Engineer: The target is Bacterial toxin 35 domain-containing protein, from Bacillota.

Target sequence: MPSSKVHDAIGKLNSNQIKHIINGSKKSNHQWEKLVPDKNWGKIKEIIIDVMHNGADIPYKSVSSRVKMVNGQLVQVTYKKLPDGTIRISDAWVK

Starting minibinder: NIDYEAFTPAQRRRLTRILYRIMARLRRRIASGRDPARNKALVRTLAVNVIHLDALNGEDDPDAEAAAD

Folding the sequences together gives this model.
Amino acid sequence: MPSSKVHDAIGKLNSNQIKHIINGSKKSNHQWEKLVPDKNWGKIKEIIIDVMHNGADIPYKSVSSRVKMVNGQLVQVTYKKLPDGTIRISDAWVK
Amino acid sequence: NIDYEAFTPAQRRRLTRILYRIMARLRRRIASGRDPARNKALVRTLAVNVIHLDALNGEDDPDAEAAAD
């Protein structure tokens, strides 16, 4: 996956999306503390980029998804690829 | 493919833990980088099964499909 499209996708995330990725919701803890104890976005962002570049594509509901083992933890990122090739990150979490 | 819906909830949770342990044990093999395409395929196969079990266990992410447009 092209590096520039992944970085652009990360750059388009607004603060509410970033907070959701970091913390999850009441019903779904994203468990980032298992890999990033302080849940620093810069470090989480780098993991998401690594998964998007080096992860395996899997089928997942109505979206595209990539997964990668990162330091013994399975990380899943979901995204959409638009017709023009633009990438939009939907969510990311540690399973 | 395994019919996970035929298992009890306890059996599904136990199998889920086993699959996560198997993936974690592959860490050194994956980190070696010696056969990256094969390692990626192995992780993909295990991840598909883990993700299916997580959905049946009620541990799915409800916001995974939110459109980022």

Analyst: Every structure here is predicted, and each binding outcome is computed from its interface rather than measured.

Engineer: What does swapping the binder's alanine 68 to aspartate do?

Analyst: It is expected to hurt. Ala68, in the binder's tail loop, rests against target Arg88. Aspartate might seem a natural partner for arginine, but the variant has no reliable placement.

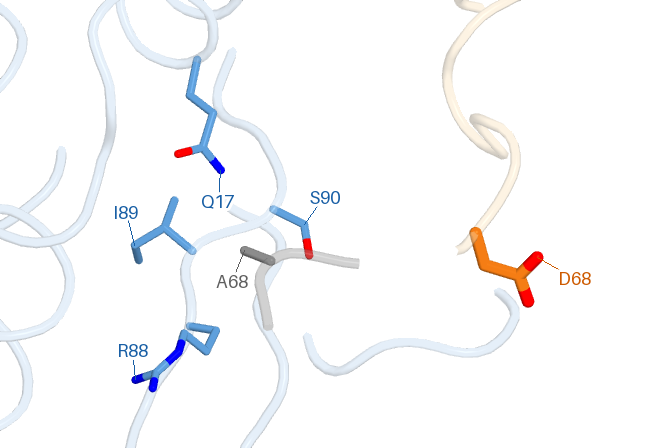
Alanine 68 to aspartate, overlaid on the earlier pose near target Arg88, with the old side chain gray, the new orange and target residues blue. Dashes in these pictures mark polar contacts in a single prediction; a bond that most other predictions lack is treated as absent in the text.

Engineer: And glutamate 65 to serine, in the same loop?

Analyst: A large predicted loss. Glu65 lies against target Lys61 and Val63 and hydrogen-bonds to Ser62, including its backbone. Serine may be too short for this, and the docking becomes uncertain.

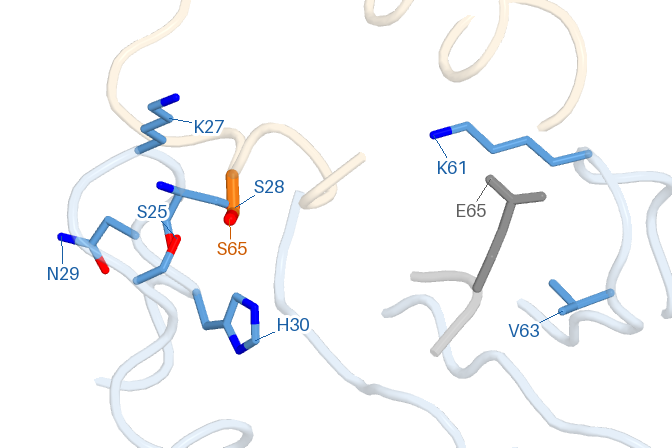
Glutamate 65 to serine, overlaid on the earlier pose near target Lys61 and Val63.

Engineer: Glutamate 65 to threonine?

Analyst: That scores far below the running best, with no dependable pose. The extra methyl group supplies neither glutamate's reach nor its charge.

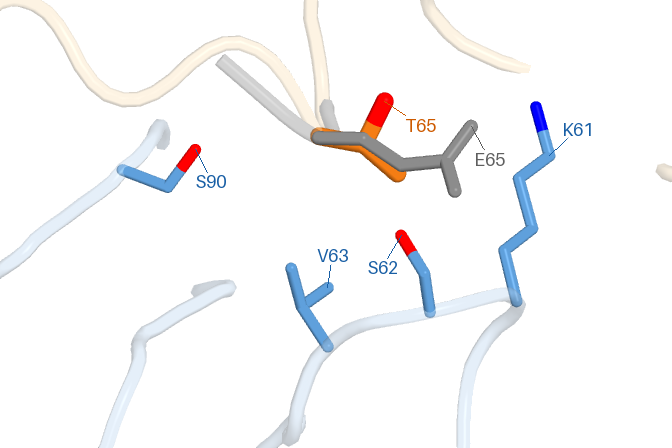
Glutamate 65 to threonine, with target Lys61, Ser62 and Val63.

Engineer: How about methionine 23 to histidine, in the first helix?

Analyst: It is expected to be a much weaker binder. Met23 nestles against target Met69 and Leu74, a greasy patch that probably suits a polar ring poorly. The predicted complex is unreliable.

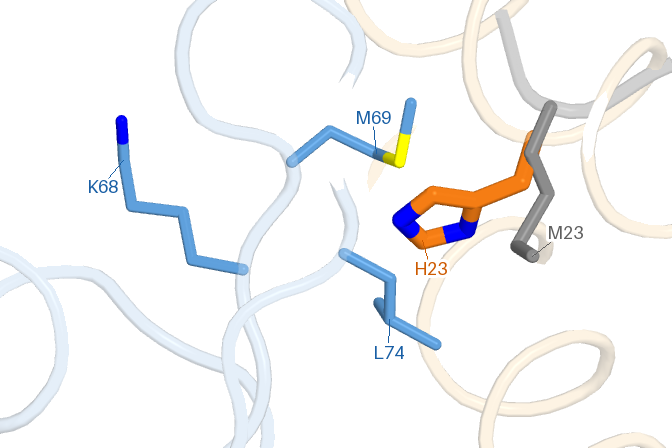
Methionine 23 to histidine, overlaid on the earlier pose near target Met69 and Leu74.

Engineer: Aspartate 63 to proline, in the tail?

Analyst: That is predicted to be very damaging. Asp63 touches and hydrogen-bonds to target His20. Proline's side chain cannot make that bond and restricts the backbone, either of which could explain why no clear pose emerges.

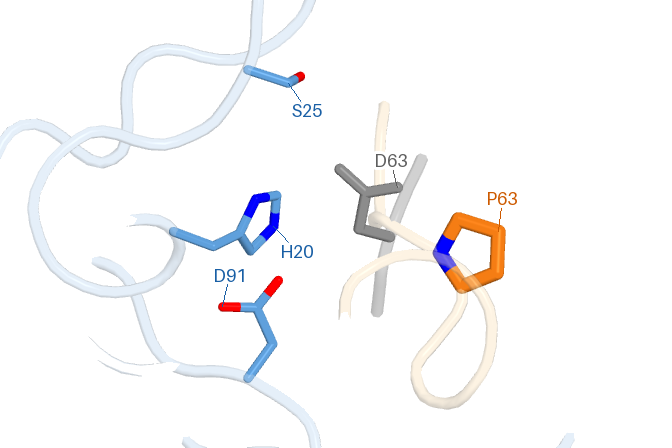
Aspartate 63 to proline, with target His20, Ser25 and Asp91.

Engineer: What about glutamate 65 to histidine?

Analyst: It is expected to hurt badly, leaving the placement doubtful. Histidine can hydrogen-bond, but its largely neutral ring apparently cannot replace a carboxylate beside target Lys61 and Ser62.

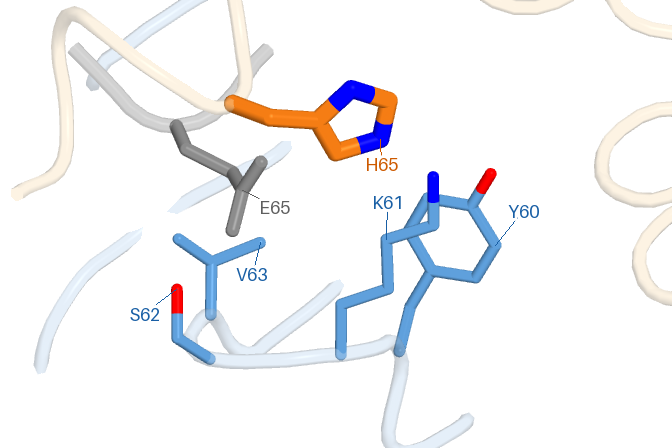
Glutamate 65 to histidine, with target Tyr60, Lys61, Ser62 and Val63.

Engineer: Alanine 64 to serine, together with glutamate 65 to lysine?

Analyst: The pair scores far below the running best, without a trustworthy pose. Ala64 sits against target Tyr60 and Trp93, its backbone bonded to Thr78. Serine adds polarity there, while lysine puts positive charge near target Lys61. Either could be responsible.

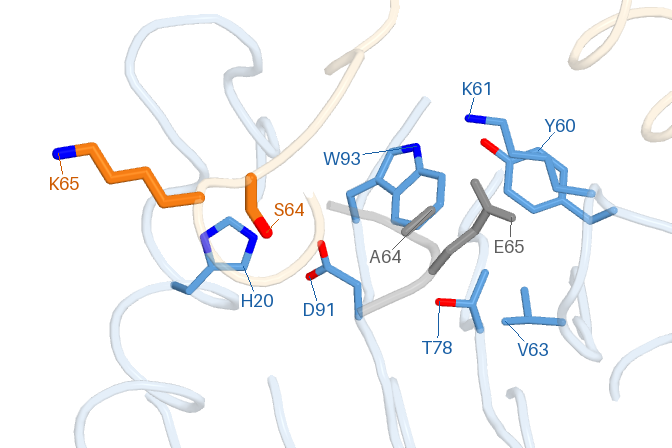
Alanine 64 to serine and glutamate 65 to lysine, overlaid on the earlier pose near target Tyr60, Lys61 and Trp93.

Engineer: Aspartate 60 to glycine with alanine 66 to phenylalanine, both in the tail?

Analyst: A heavy predicted loss, with uncertain docking. Glycine cannot keep Asp60's salt bridge to target Lys61 or its hydrogen bond to Tyr60. Phenylalanine adds bulk where Ala66's backbone bonds to target Ser90. Their effects cannot be separated.

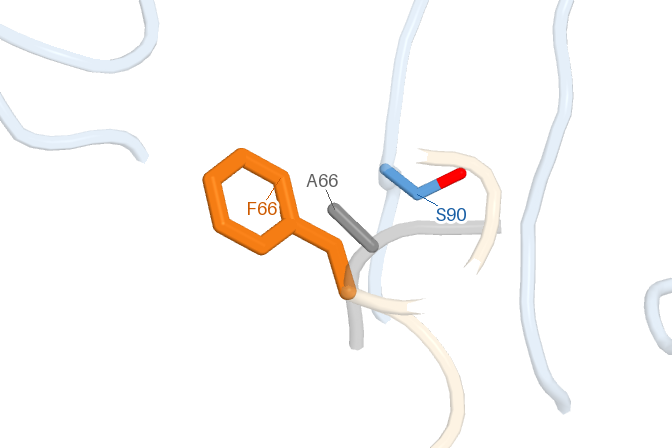
Alanine 66 to phenylalanine, with target Ser90.

Engineer: Isoleucine 51 to leucine, in the second helix?

Analyst: That is predicted to be tolerated, scoring about level, so the running best stays. Leucine, similarly sized and nonpolar, keeps the contacts with target Tyr60, Gln76 and Lys95, and binder Val50 now meets target Leu74.

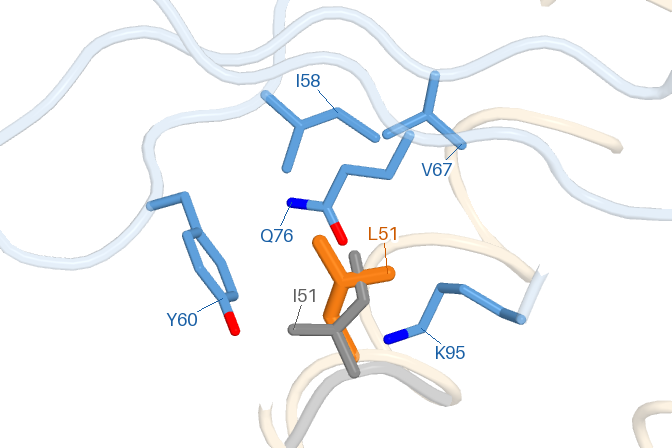
Isoleucine 51 to leucine, with target Tyr60, Gln76 and Lys95.

Engineer: Glutamate 65 to valine?

Analyst: This variant is expected to be a far weaker binder, and its position is unresolved. Valine's side chain cannot hydrogen-bond to target Ser62, and nonpolar contact alone seems insufficient.

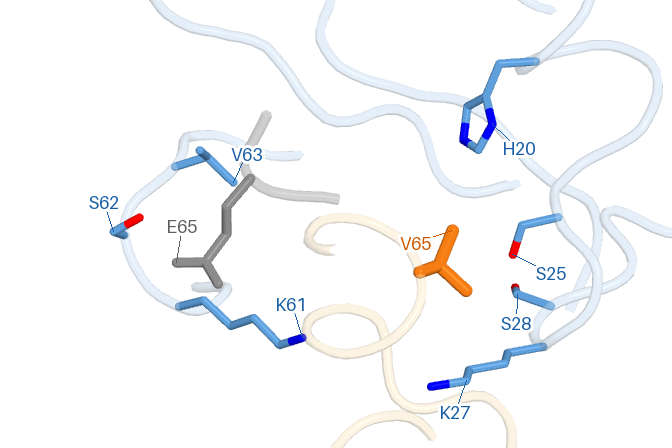
Glutamate 65 to valine, overlaid on the earlier pose near target Lys61, Ser62 and Val63.

Engineer: Alanine 24 to arginine with threonine 45 to isoleucine, one in each helix?

Analyst: A predicted gain, and both carry forward into the running best. Ala24 only grazes target Met69, whereas arginine also brushes Gly72 and Gln73. Neither residue at 45 makes lasting contact with the target. These faint contacts explain little, and neither swap can take sole credit.

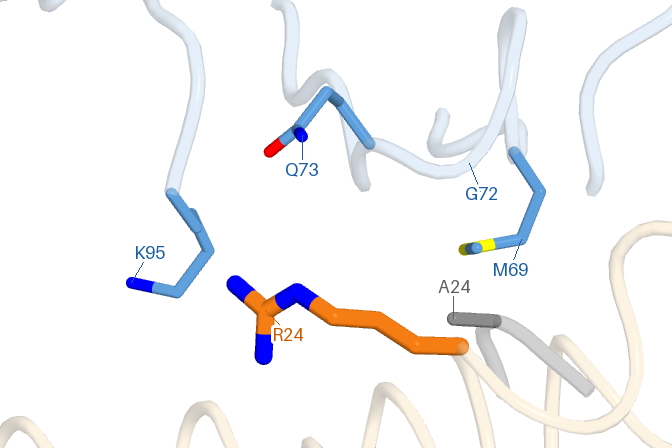
Alanine 24 to arginine, with target Met69, Gly72 and Gln73.

Engineer: Lysine 40 to methionine, in the second helix?

Analyst: It is predicted to be highly damaging, with no convincing pose. Lys40 lies along target Gly55 and Ala56 and hydrogen-bonds to the Gly55 backbone. Methionine has similar length but lacks the charged amine, which may matter here.

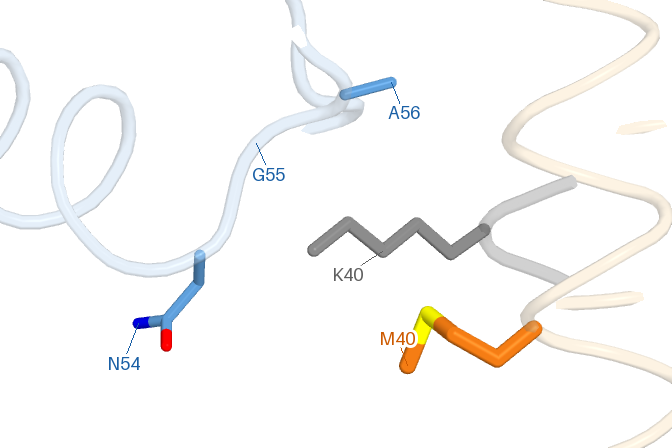
Lysine 40 to methionine, with target Asn54, Gly55 and Ala56.

Engineer: Proline 62 to aspartate, in the tail?

Analyst: That scores far below the running best, and the docking is doubtful. Pro62 rests on target Ser28. Aspartate may loosen the loop or concentrate too much negative charge near target Asp91.

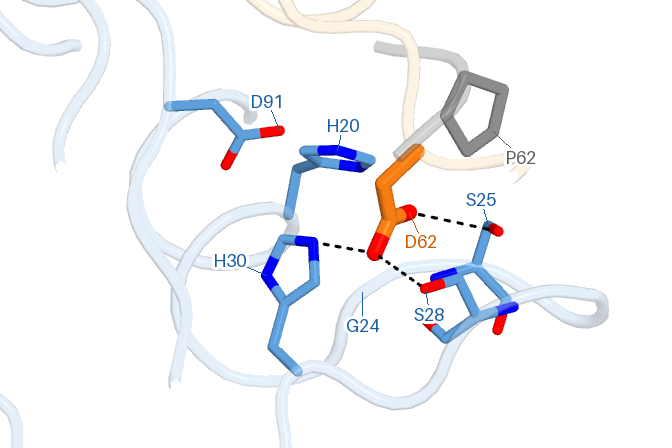
Proline 62 to aspartate, with target Ser28, His30 and Asp91.

Engineer: Arginine 27 to glutamine in the first helix, plus alanine 68 to aspartate?

Analyst: Together they are expected to hurt. Position 27 trades target Asn71 and Gly72 for Met69. Asp68 hydrogen-bonds to target Gln17, where alanine only skimmed Arg88, Ile89 and Ser90. Binder Met23 and Ile30 lose contact with target Leu74 and Met69, respectively. The aspartate swap scored lower alone earlier, so glutamine may not be at fault.

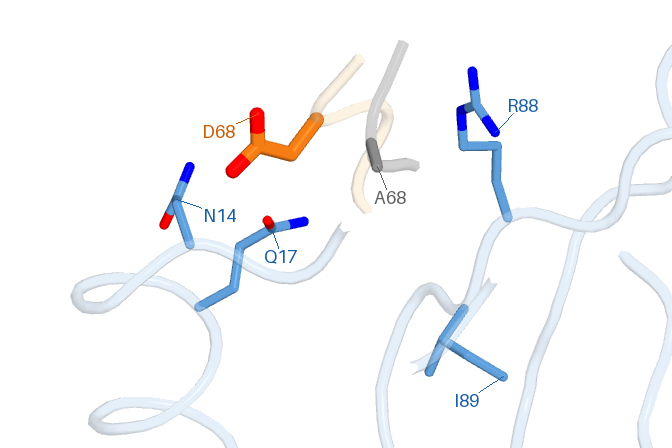
Alanine 68 to aspartate, with target Gln17 and Arg88.

Engineer: Arginine 27 to glutamate?

Analyst: It is expected to be a much stronger binder and becomes the running best. Arginine simply leans on target Asn71 and Gly72. Glutamate hydrogen-bonds to the backbone of both and touches Met69, plausibly because a carboxylate can accept bonds from the loop's amides. Binder Tyr20 gains contacts with target Met69 and Gln73 and a bond to the Leu74 backbone. Some contacts go, including binder Lys40's bond to target Gly55.

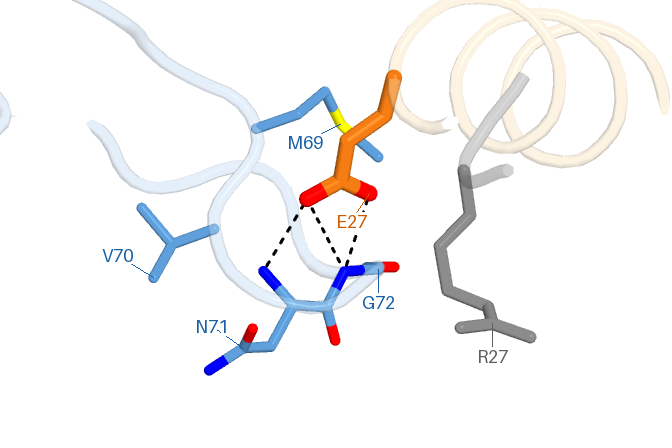
Arginine 27 to glutamate, with target Met69, Asn71 and Gly72.

Engineer: Tyrosine 20 to methionine in the first helix, with alanine 67 to leucine in the tail?

Analyst: A large predicted loss. Methionine still touches target Met69 and Leu74, but loses Gln73 and tyrosine's bonds to the Leu74 and Lys95 backbone. Binder Glu27 also releases target Asn71. Leu67 settles against target Lys80, which alanine only grazed. The lost bonds are a plausible cause, though neither swap is isolated.

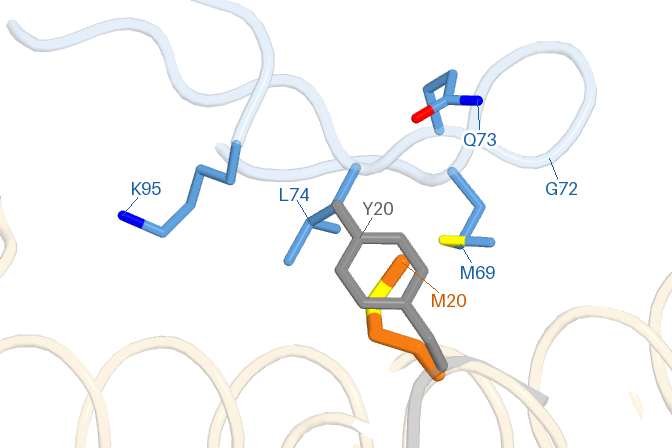
Tyrosine 20 to methionine, with target Met69, Gln73, Leu74 and Lys95.

Engineer: Alanine 47 to proline, in the second helix?

Analyst: It scores below the running best. Proline keeps target Leu74 and adds Val67, but binder Tyr20 loses its bonds to the target backbone. Proline may distort the helix and shift the interface.

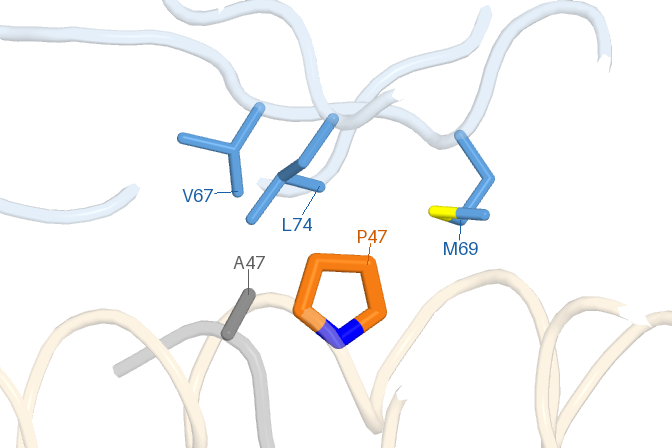
Alanine 47 to proline, with target Val67, Met69 and Leu74.

Engineer: Tyrosine 20 to phenylalanine with glutamate 65 to asparagine?

Analyst: This is predicted to be severely damaging. Phenylalanine keeps target Met69 and Leu74 but, lacking the hydroxyl, loses the backbone bonds. Asn65 leaves target Lys61, Ser62 and Val63, only brushing Ser90 and Asp91. Binder Glu27 loses its bonds too. Either swap could contribute.

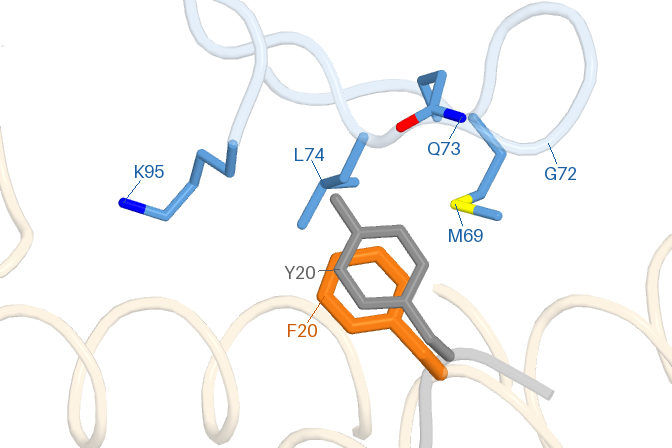
Tyrosine 20 to phenylalanine, with target Met69, Leu74 and Lys95.

Engineer: Arginine 24 to alanine with glutamate 65 to aspartate?

Analyst: The combination scores far below the running best. Arg24 hydrogen-bonds to the target's Gly72 backbone in that design, whereas alanine just skims Met69. Asp65 keeps the charge but loses the bonds to target Ser62, only grazing Val63. That suggests length matters, although the swaps share one outcome.

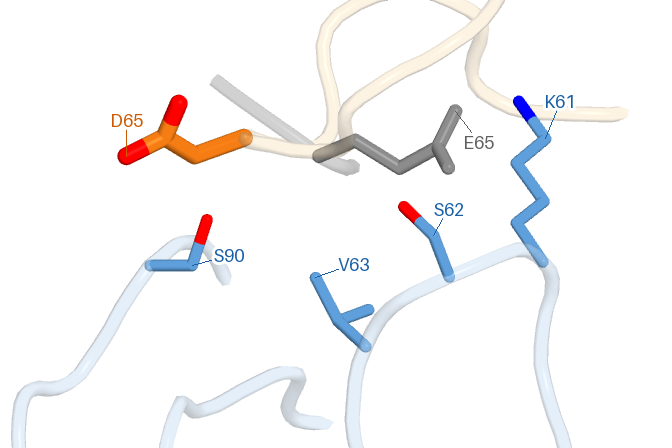
Glutamate 65 to aspartate, with target Lys61, Ser62 and Val63.

Engineer: Which design is best overall?

Analyst: The one carrying alanine 24 to arginine, arginine 27 to glutamate and threonine 45 to isoleucine. It scores far above the start, with a confidently predicted interface.

Final minibinder: NIDYEAFTPAQRRRLTRILYRIMRRLERRIASGRDPARNKALVRILAVNVIHLDALNGEDDPDAEAAAD

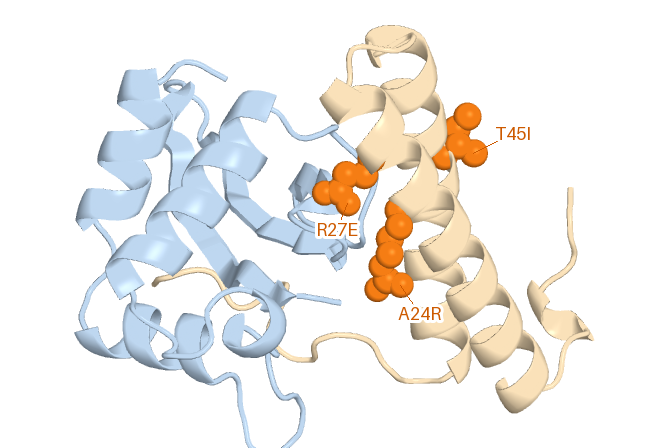
The final complex, with the target pale blue, the binder pale orange and side chains differing from the start as orange spheres.

Engineer: So what does this target want from a binder?

Analyst: The predictions favor a first helix that covers target Met69 with nonpolar groups and hydrogen-bonds to the nearby backbone. That means tyrosine at 20, methionine at 23 and glutamate at 27, with arginine at 24 less firmly supported. In the second helix, they favor lysine over methionine at 40, alanine over proline at 47, and either isoleucine or leucine at 51. Binder Arg44 and Asp54 also engage target Asp57 and Lys95, respectively, though neither is varied.

In the tail, they favor Pro62, Asp63 against target His20, and a full-length glutamate at 65 for target Lys61 and Ser62. Every variant replacing that glutamate scores far lower. Binder Asp60 and Ala64 also hold contacts, but change only in paired swaps. The predictions argue against histidine at 23, proline at 47 or 63, and aspartate at 62 or 68.